User: The target is a transcriptional regulatory protein from Clostridium, possibly just one domain of it: MRERIRYMRAIYSLTQKEIGNALGCAKQYITNIEKNRVNATDEKLEEILLITVKLGEAKKHGNFDEIMQELINTRKEIIEKEK

The starting antibody Fv, numbered sequentially along each chain, is: VH: EVKLEESGGGLVQPGGSMKLSCAASGFPFSGVGMDWVRQSPEKGLEWVAEIYIQNGNLAIHYAESVKGRFTVSRDDSKSSVYLQMNSLRAEDTGIYYCSGIVHLYWGQGTLVTVSA VL: QVVLTQSPGIMSASPGEKVTITCSASSSISSIYWFQQKPGTSPKLWIYSTSKLASGVPARFRGSGSGTSYSLTISRMEAEDAATYYCQQSSNGITTFGGGTKLEIK

Backbone model:
């Protein structure tokens, strides 16, 4: 899973910073995930893969900024509900 | 493991019709751009079409050589893409592949032979 | 639509030789992709984003280029590198492939 995340991000020409932005984490967390330097659940790895594919498809088809903002807004709603 | 599997190829006469299917598994399929690419000894690899979803709407692109004759469609609930081919010509003969994720994944192909 | 022209169409190389395959675009493009195909198998992504090696591709392969001129280089030919190589680009929703270069081992 972790190598698939790294490779798919690379194929779509996405940066670790872009993935981190969508997840609300630092780019170093994405680096550590890809290098197997931190523990993560299968659900977390699947979430990262899904975000990678969504952003990659958006970039490929010219709607990256729109999809990024949508992902950021969704994350903010979840955080506010947990407060 | 990612798997793409084409089906529906065979022998057909010029002017005939045929529908190809591509079933996908092992990656997040919904909304992902999927391509049909064909191959013949004479022309090598030739892109045929792409279908993806943008803002809830289908977006479709065709190679000029197939416009008006071929129709691509998808069913994301079945993780499947289809290619309806009408008014087939001898030059449409080849192996038809589906591919995804910027052509990272390819199926094994299905042979279409258009011959009298 | 962007036309990709590969050169040469066919070539042979002995083990250890340096191999260069070129791909020229009819107008400027941002990047190129290379695929390797052996008889009876599907194409495999070989080089992406002009210069990055796909997973499992040996380090003797190199991609380079910009604008309208791109190349794939093998620093030292090996028997397993005998295959057909295709370049590919996508722009404005339209994908095109080069005509292919058949690389044979002497």
């Amino acid at each position: 899973m972790r190598e698939r995340i790294r490779y798919m991000r690379a194929i779509y020409s996405l940066t670790q910073k872009e993935i981190g932005n969508a997840l609300g984490c630092a780019k170093q967390y994405i680096t550590n995930i890809e290098k197997n330097r931190v523990n993560a659940t299968d659900e977390k790895l699947e979430e990262i893969l899904l975000i990678t594919v969504k952003l990659g498809e958006a970039k490929k088809h010219g709607n990256f900024d729109e999809i990024m903002q949508e992902l950021i807004n969704t994350r903010k709603e979840i955080i506010e509900k947990e407060k | 493991e990612v798997k793409l599997e084409e089906s529906g190829g065979g022998l057909v006469q010029p002017g005939g019709s045929m529908k190809l299917s591509c079933a996908a598994s092992g990656f997040p399929f919904s909304g992902v751009g999927m391509d049909w690419v064909r191959q013949s000894p004479e022309k090598g690899l030739e892109w045929v079409a792409e279908i993806y979803i943008q803002n809830g709407n289908l977006a479709i692109h065709y190679a000029e050589s197939v416009k008006g004759r071929f129709t691509v469609s998808r069913d994301d609930s079945k993780s499947s893409v289809y290619l309806q081919m009408n008014s087939l010509r001898a030059e449409d003969t080849g192996i038809y592949y589906c591919s995804g994720i910027v052509h990272l994944y390819w199926g094994q192909g299905t042979l279409v032979t258009v011959s009298a | 639509q962007v036309v990709l022209t590969q050169s040469p169409g066919i070539m042979s190389a002995s083990p250890g030789e340096k191999v260069t395959i070129t791909c020229s675009a009819s107008s400027s493009i941002s990047s190129i992709y290379w695929f390797q195909q052996k008889p009876g198998t599907s194409p495999k992504l070989w080089i992406y984003s002009t210069s990055k090696l796909a997973s499992g591709v040996p380090a003797r392969f190199r991609g380079s280029g910009s604008g309208t001129s791109y190349s794939l280089t093998i620093s030292r030919m090996e028997a397993e590198d005998a295959a057909t190589y295709y370049c590919q680009q996508s722009s404005n929703g339209i994908t095109t492939f080069g005509g292919g270069t058949k690389l044979e081992i002497k």

All structures and effects here are computed predictions of the binding interface, not measurements.

What does VH Y52E do?

Reply: It gives a poorer predicted binder. VH Tyr52, in CDR-H2, rests against the target's His61, and with glutamate the complex cannot be modelled reliably. Replacing an aromatic ring with a negative charge near the target's Glu57 may be unfavorable.

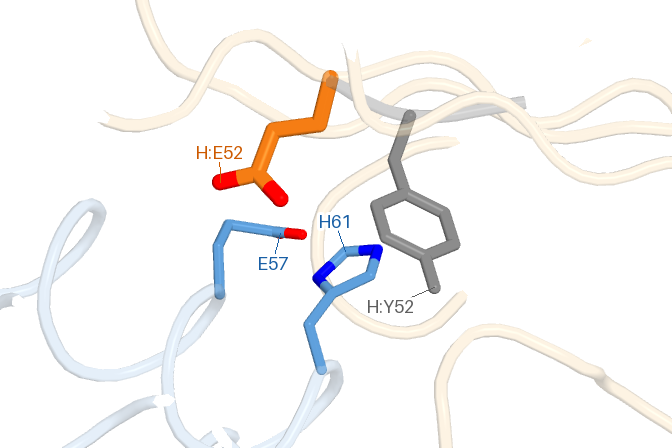
VH Y52E near the target's Glu57 and His61, with the old side chain gray, the new one orange and target residues blue. Each close-up shows one of several predicted models, with close polar atoms joined by dashes; a bond that most other predictions lack is treated as absent in the text.

User: What about VH Q54T, in the same loop?

Reply: It is predicted to be harmless, with affinity about unchanged. VH Gln54 hydrogen-bonds to the backbone of the target's His61, whereas threonine bonds to Asn63. VH Leu104 also picks up the target's Met8 and Ile11. One polar contact seems to substitute for another, and the incumbent, the best design so far, remains the starting one.

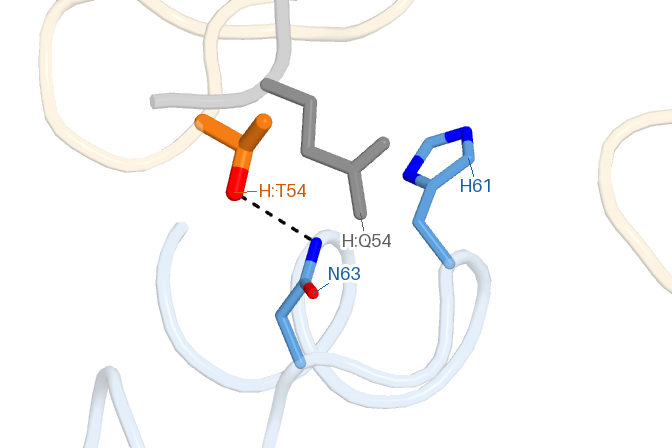
VH Q54T with the target's His61 and Asn63.

User: And VH Y105W?

Reply: Predicted affinity is lower. VH Tyr105, in CDR-H3, lies against the target's Met8, but tryptophan finds no lasting contact. Methionine pairs well with aromatic rings, so the larger ring's shape may be the problem. Tyrosine stays.

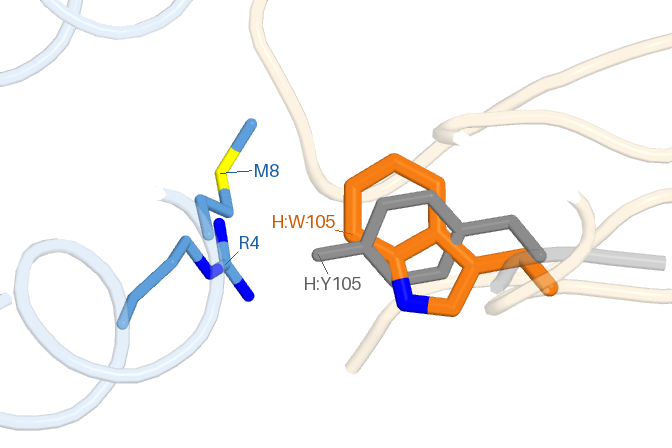
VH Y105W with the target's Arg4 and Met8.

User: How does VH Y52G fare?

Reply: It is predicted to bind much more weakly. Glycine removes the ring that meets the target's His61, and no dependable binding arrangement emerges. Since glycine is neutral, charge cannot be the whole story at this position; the ring itself probably matters.

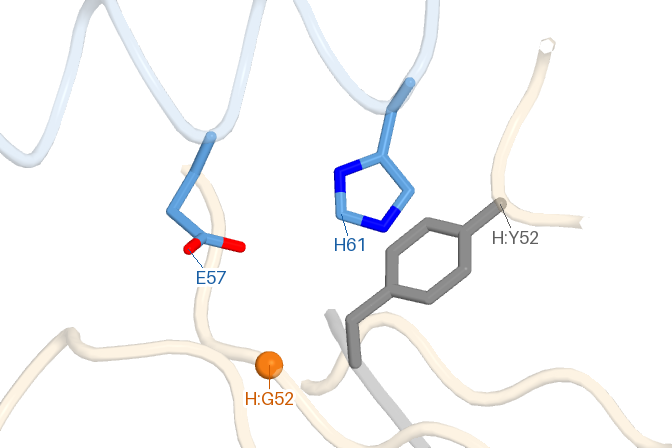
VH Y52G with the target's Glu57 and His61.

User: What happens with VL Y48L?

Reply: This variant is a far poorer predicted binder. Although VL Tyr48 is a framework residue, it covers the target's Tyr7, Ala10 and Ile11. With leucine, the antibody's placement becomes uncertain, suggesting that this helical patch needs a broad ring as well as hydrophobicity.

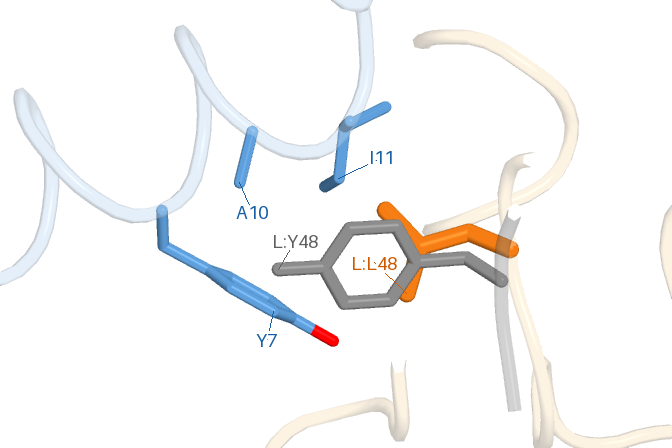
VL Y48L with the target's Tyr7, Ala10 and Ile11.

User: What about VH I101F?

Reply: The mutation is predicted to be very harmful. VH Ile101, in CDR-H3, nestles against the target's Met8 and Tyr12. Phenylalanine yields no trustworthy model of the complex, perhaps because its rigid ring cannot fit where the branched chain does.

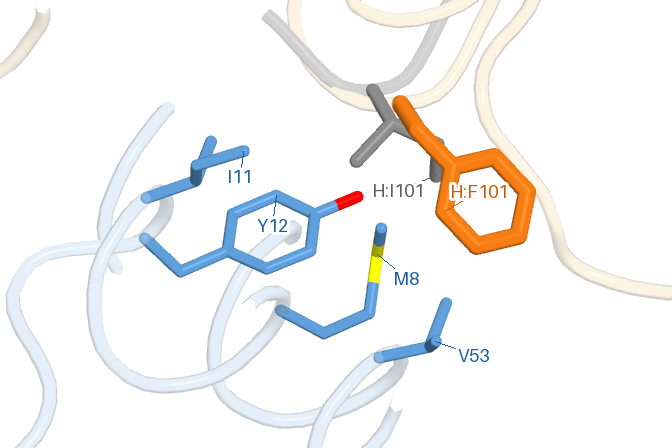
VH I101F with the target's Met8, Ile11, Tyr12 and Val53.

User: What do VL A54G and VL G93N do together?

Reply: They make a better predicted binder, which becomes the incumbent. VL residue 54, in CDR-L2, only grazes the target's Tyr7 before and after, and VL residue 93, in CDR-L3, makes no lasting contact either way. Elsewhere, VH Leu104 and VL Leu45 gain packing on the target's Ile11, while VL Ser49 loses its hydrogen bond to Ser13. The benefit may come from indirect repacking, and neither mutation can be credited alone.

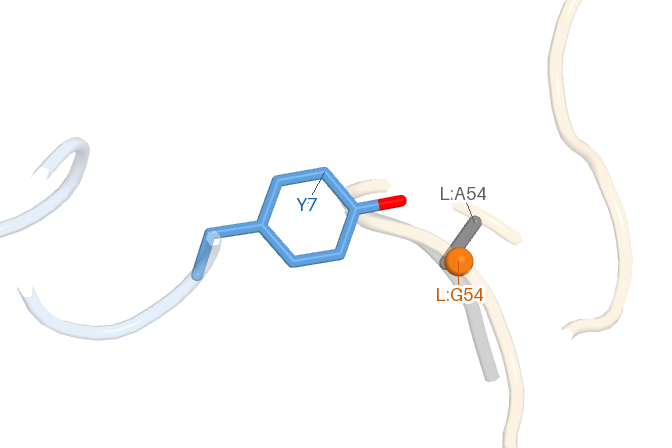
VL A54G with the target's Tyr7.

User: On that incumbent, how about VH Y52T with VH I101V?

Reply: Predicted affinity is far lower, so neither is kept. VH Thr52 still meets the target's His61 and adds a hydrogen bond to Glu57. VH Val101 retains the target's Met8 and Tyr12 but misses Val53, which isoleucine reaches in the incumbent. VH Gln54 trades its hydrogen bond to His61 for packing, and VH Pro28 and Val32 lose contact with the target's Val53 and Glu57 respectively, though Val32 gains Val53. Two smaller side chains may loosen the fit, but their shares cannot be separated.

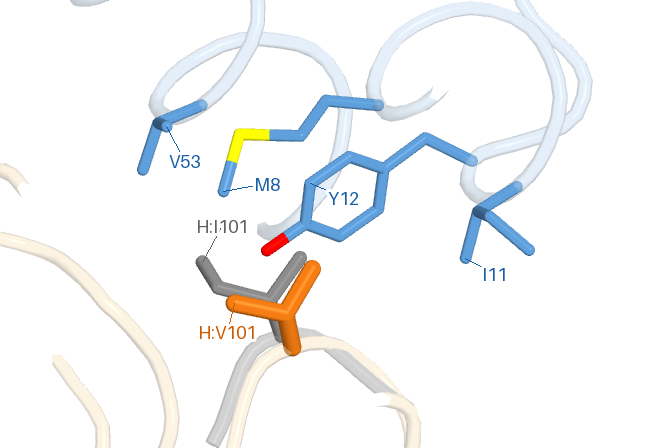
VH I101V with the target's Met8, Ile11, Tyr12 and Val53.

User: And VH L104F?

Reply: It is a much poorer predicted binder. VH Leu104, in CDR-H3, sits against the target's Tyr7 and Ile11, and with phenylalanine the prediction settles on no convincing arrangement. Leucine's shape probably suits this surface better than a flat ring.

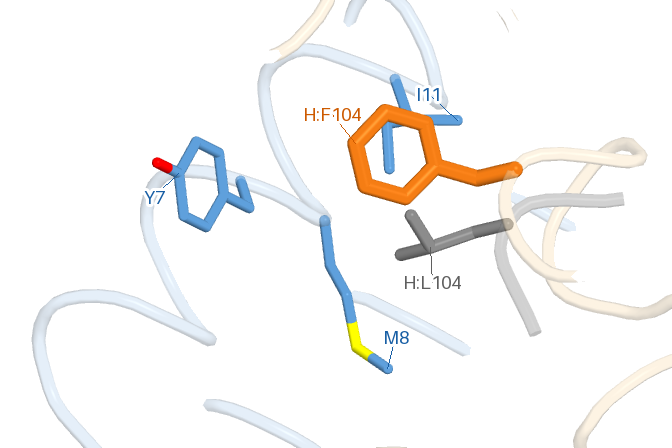
VH L104F with the target's Tyr7, Met8 and Ile11.

User: What does VH Q54K do?

Reply: It is predicted to bind more tightly and becomes the incumbent. Like glutamine, VH Lys54 hydrogen-bonds to the backbone of the target's His61, and it also lies against Asn63. Its long, flexible chain appears to serve both residues, whereas glutamine and threonine each engage just one.

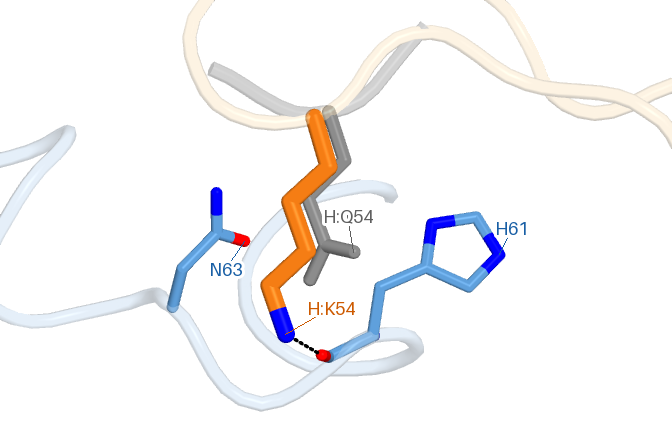
VH Q54K with the target's His61 and Asn63.

User: What about VH E50T with VL G54F?

Reply: The pair is predicted to be very harmful and is dropped. VH Glu50, in CDR-H2, forms a salt bridge with the target's Lys60 and a hydrogen bond to His61; threonine keeps neither. VL Phe54 merely brushes the target's Tyr7 and Ile11. VH Pro28 also loses the target's Leu49 and Val53, and VH Val32 loses Glu57. The missing charge pair is a plausible cause, though this variant does not isolate it.

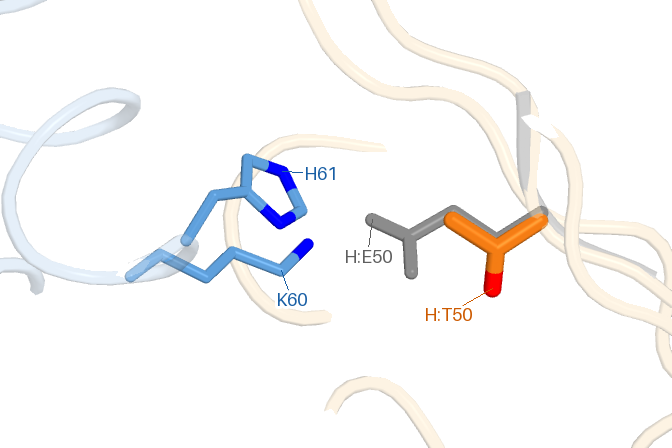
VH E50T with the target's Lys60 and His61.

User: How do VH Y52W and VH L104N fare together?

Reply: This variant is predicted to bind more weakly than the incumbent. VH Trp52 extends beyond the target's His61 to Glu57, Ala58 and Asn63. VH Asn104 hydrogen-bonds to the target's Tyr7 and keeps Ile11, but gives up Met8, which leucine touches in the incumbent. VH Asp35 gains a salt bridge to the target's Lys60, yet VH Glu50 comes close to the like-charged Glu57. VH Lys54 loses its hydrogen bond, and VH Pro28 and Val32 lose some packing. The new contacts apparently fail to offset these costs, with neither mutation singled out.

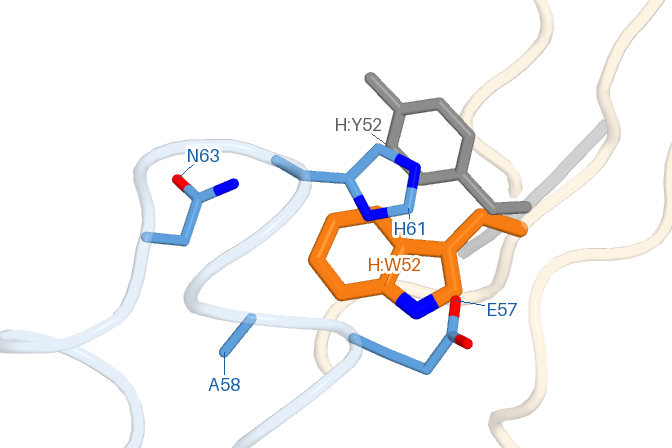
VH Y52W with the target's Glu57, Ala58, His61 and Asn63.

User: And VH F27L with VH L104F?

Reply: Predicted affinity is much lower. VH Phe27, in CDR-H1, skims the target's Arg4, while leucine makes no steady contact. VH Phe104 meets the target's Tyr7, Met8 and Ile11, just as leucine does. However, VH Gly26 loses its backbone hydrogen bond to Arg4, and VH Pro28 and Val32 lose the target's Leu49 and Glu57 respectively. CDR-H1 may shift, but L104F alone is very harmful in the earlier prediction, so F27L need not be responsible.

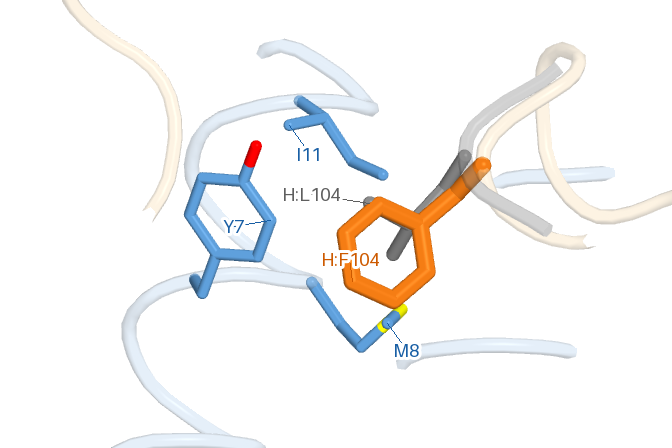
VH L104F with the target's Tyr7, Met8 and Ile11.

User: What happens with VL Y48M and VL G54E?

Reply: They give a far poorer predicted binder, with no reliable placement on the target. Methionine replaces the ring covering the target's Tyr7, Ala10 and Ile11, and glutamate adds a charge where glycine hardly meets Tyr7. The result echoes VL Y48L and fits a need for the ring, although glutamate may contribute.

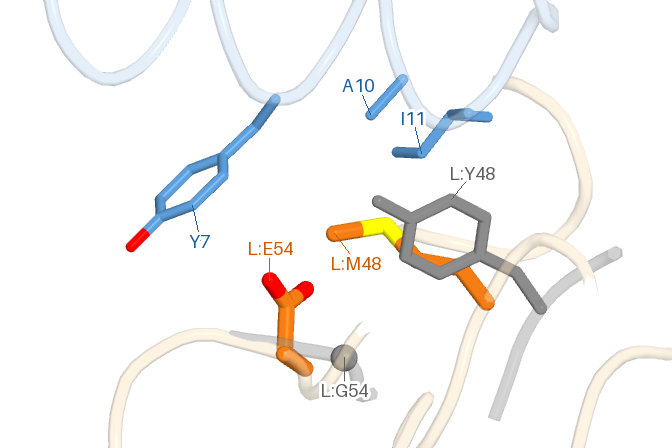
VL Y48M and VL G54E with the target's Tyr7, Ala10 and Ile11.

User: What about VH E50G?

Reply: It is predicted to bind far more weakly. The salt bridge to the target's Lys60 and the hydrogen bond to His61 vanish, as does VH Lys54's bond to the His61 backbone. As a single mutation, it strengthens the inference that VH Glu50 anchors this region.

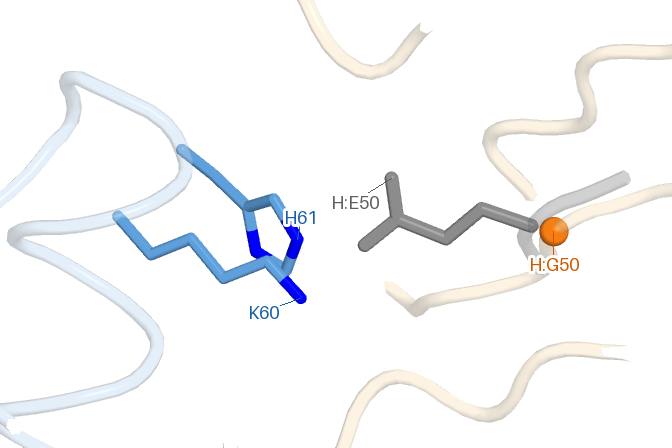
VH E50G with the target's Lys60 and His61.

User: And VL S90Y?

Reply: It is predicted to be helpful and joins the incumbent. VL Ser90, in CDR-L3, has no lasting target contact, but tyrosine reaches the target's Lys60. VH Glu50 keeps its salt bridge and gains packing on His61. The ring probably lies along lysine's hydrocarbon stem, leaving the charged tip available to glutamate.

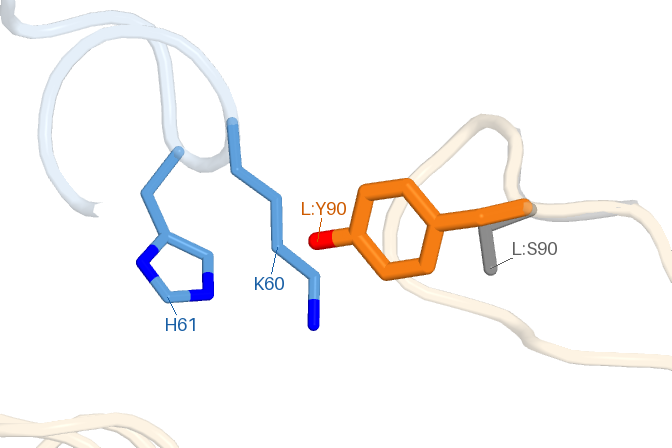
VL S90Y with the target's Lys60 and His61.

User: Which design is best overall?

Reply: The one carrying VH Q54K with VL A54G, S90Y and G93N. It is a far better predicted binder than the start, with a confidently modelled interface: VH: EVKLEESGGGLVQPGGSMKLSCAASGFPFSGVGMDWVRQSPEKGLEWVAEIYIKNGNLAIHYAESVKGRFTVSRDDSKSSVYLQMNSLRAEDTGIYYCSGIVHLYWGQGTLVTVSA VL: QVVLTQSPGIMSASPGEKVTITCSASSSISSIYWFQQKPGTSPKLWIYSTSKLGSGVPARFRGSGSGTSYSLTISRMEAEDAATYYCQQYSNNITTFGGGTKLEIK

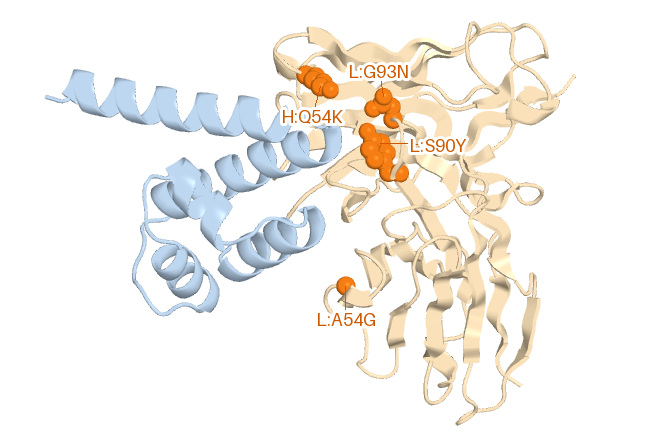
The whole final complex, with the target pale blue, the binder pale orange and side chains that differ from the start as orange spheres.

User: What does this target want from a binder?

Reply: The predictions favor closely fitted hydrophobic side chains on the target's Tyr7, Met8, Ala10, Ile11 and Tyr12: tyrosines at VL 48 and VH 105, isoleucine at VH 101 and leucine at VH 104. Around the target's Lys60, His61 and Asn63, they favor an acid at VH 50, tyrosines at VH 52 and VL 90, and a long hydrogen-bond donor such as lysine at VH 54. CDR-H1 adds packing through VH Pro28 and Val32, and backbone hydrogen bonds to the target's Arg4 and Glu57, though these positions are not varied.

The predictions argue against removing the acid at VH 50, stripping the rings from VH 52 or VL 48, and putting bulkier aromatics at VH 101, 104 or 105. Added reach looks most useful where it gains a contact while preserving the existing ones.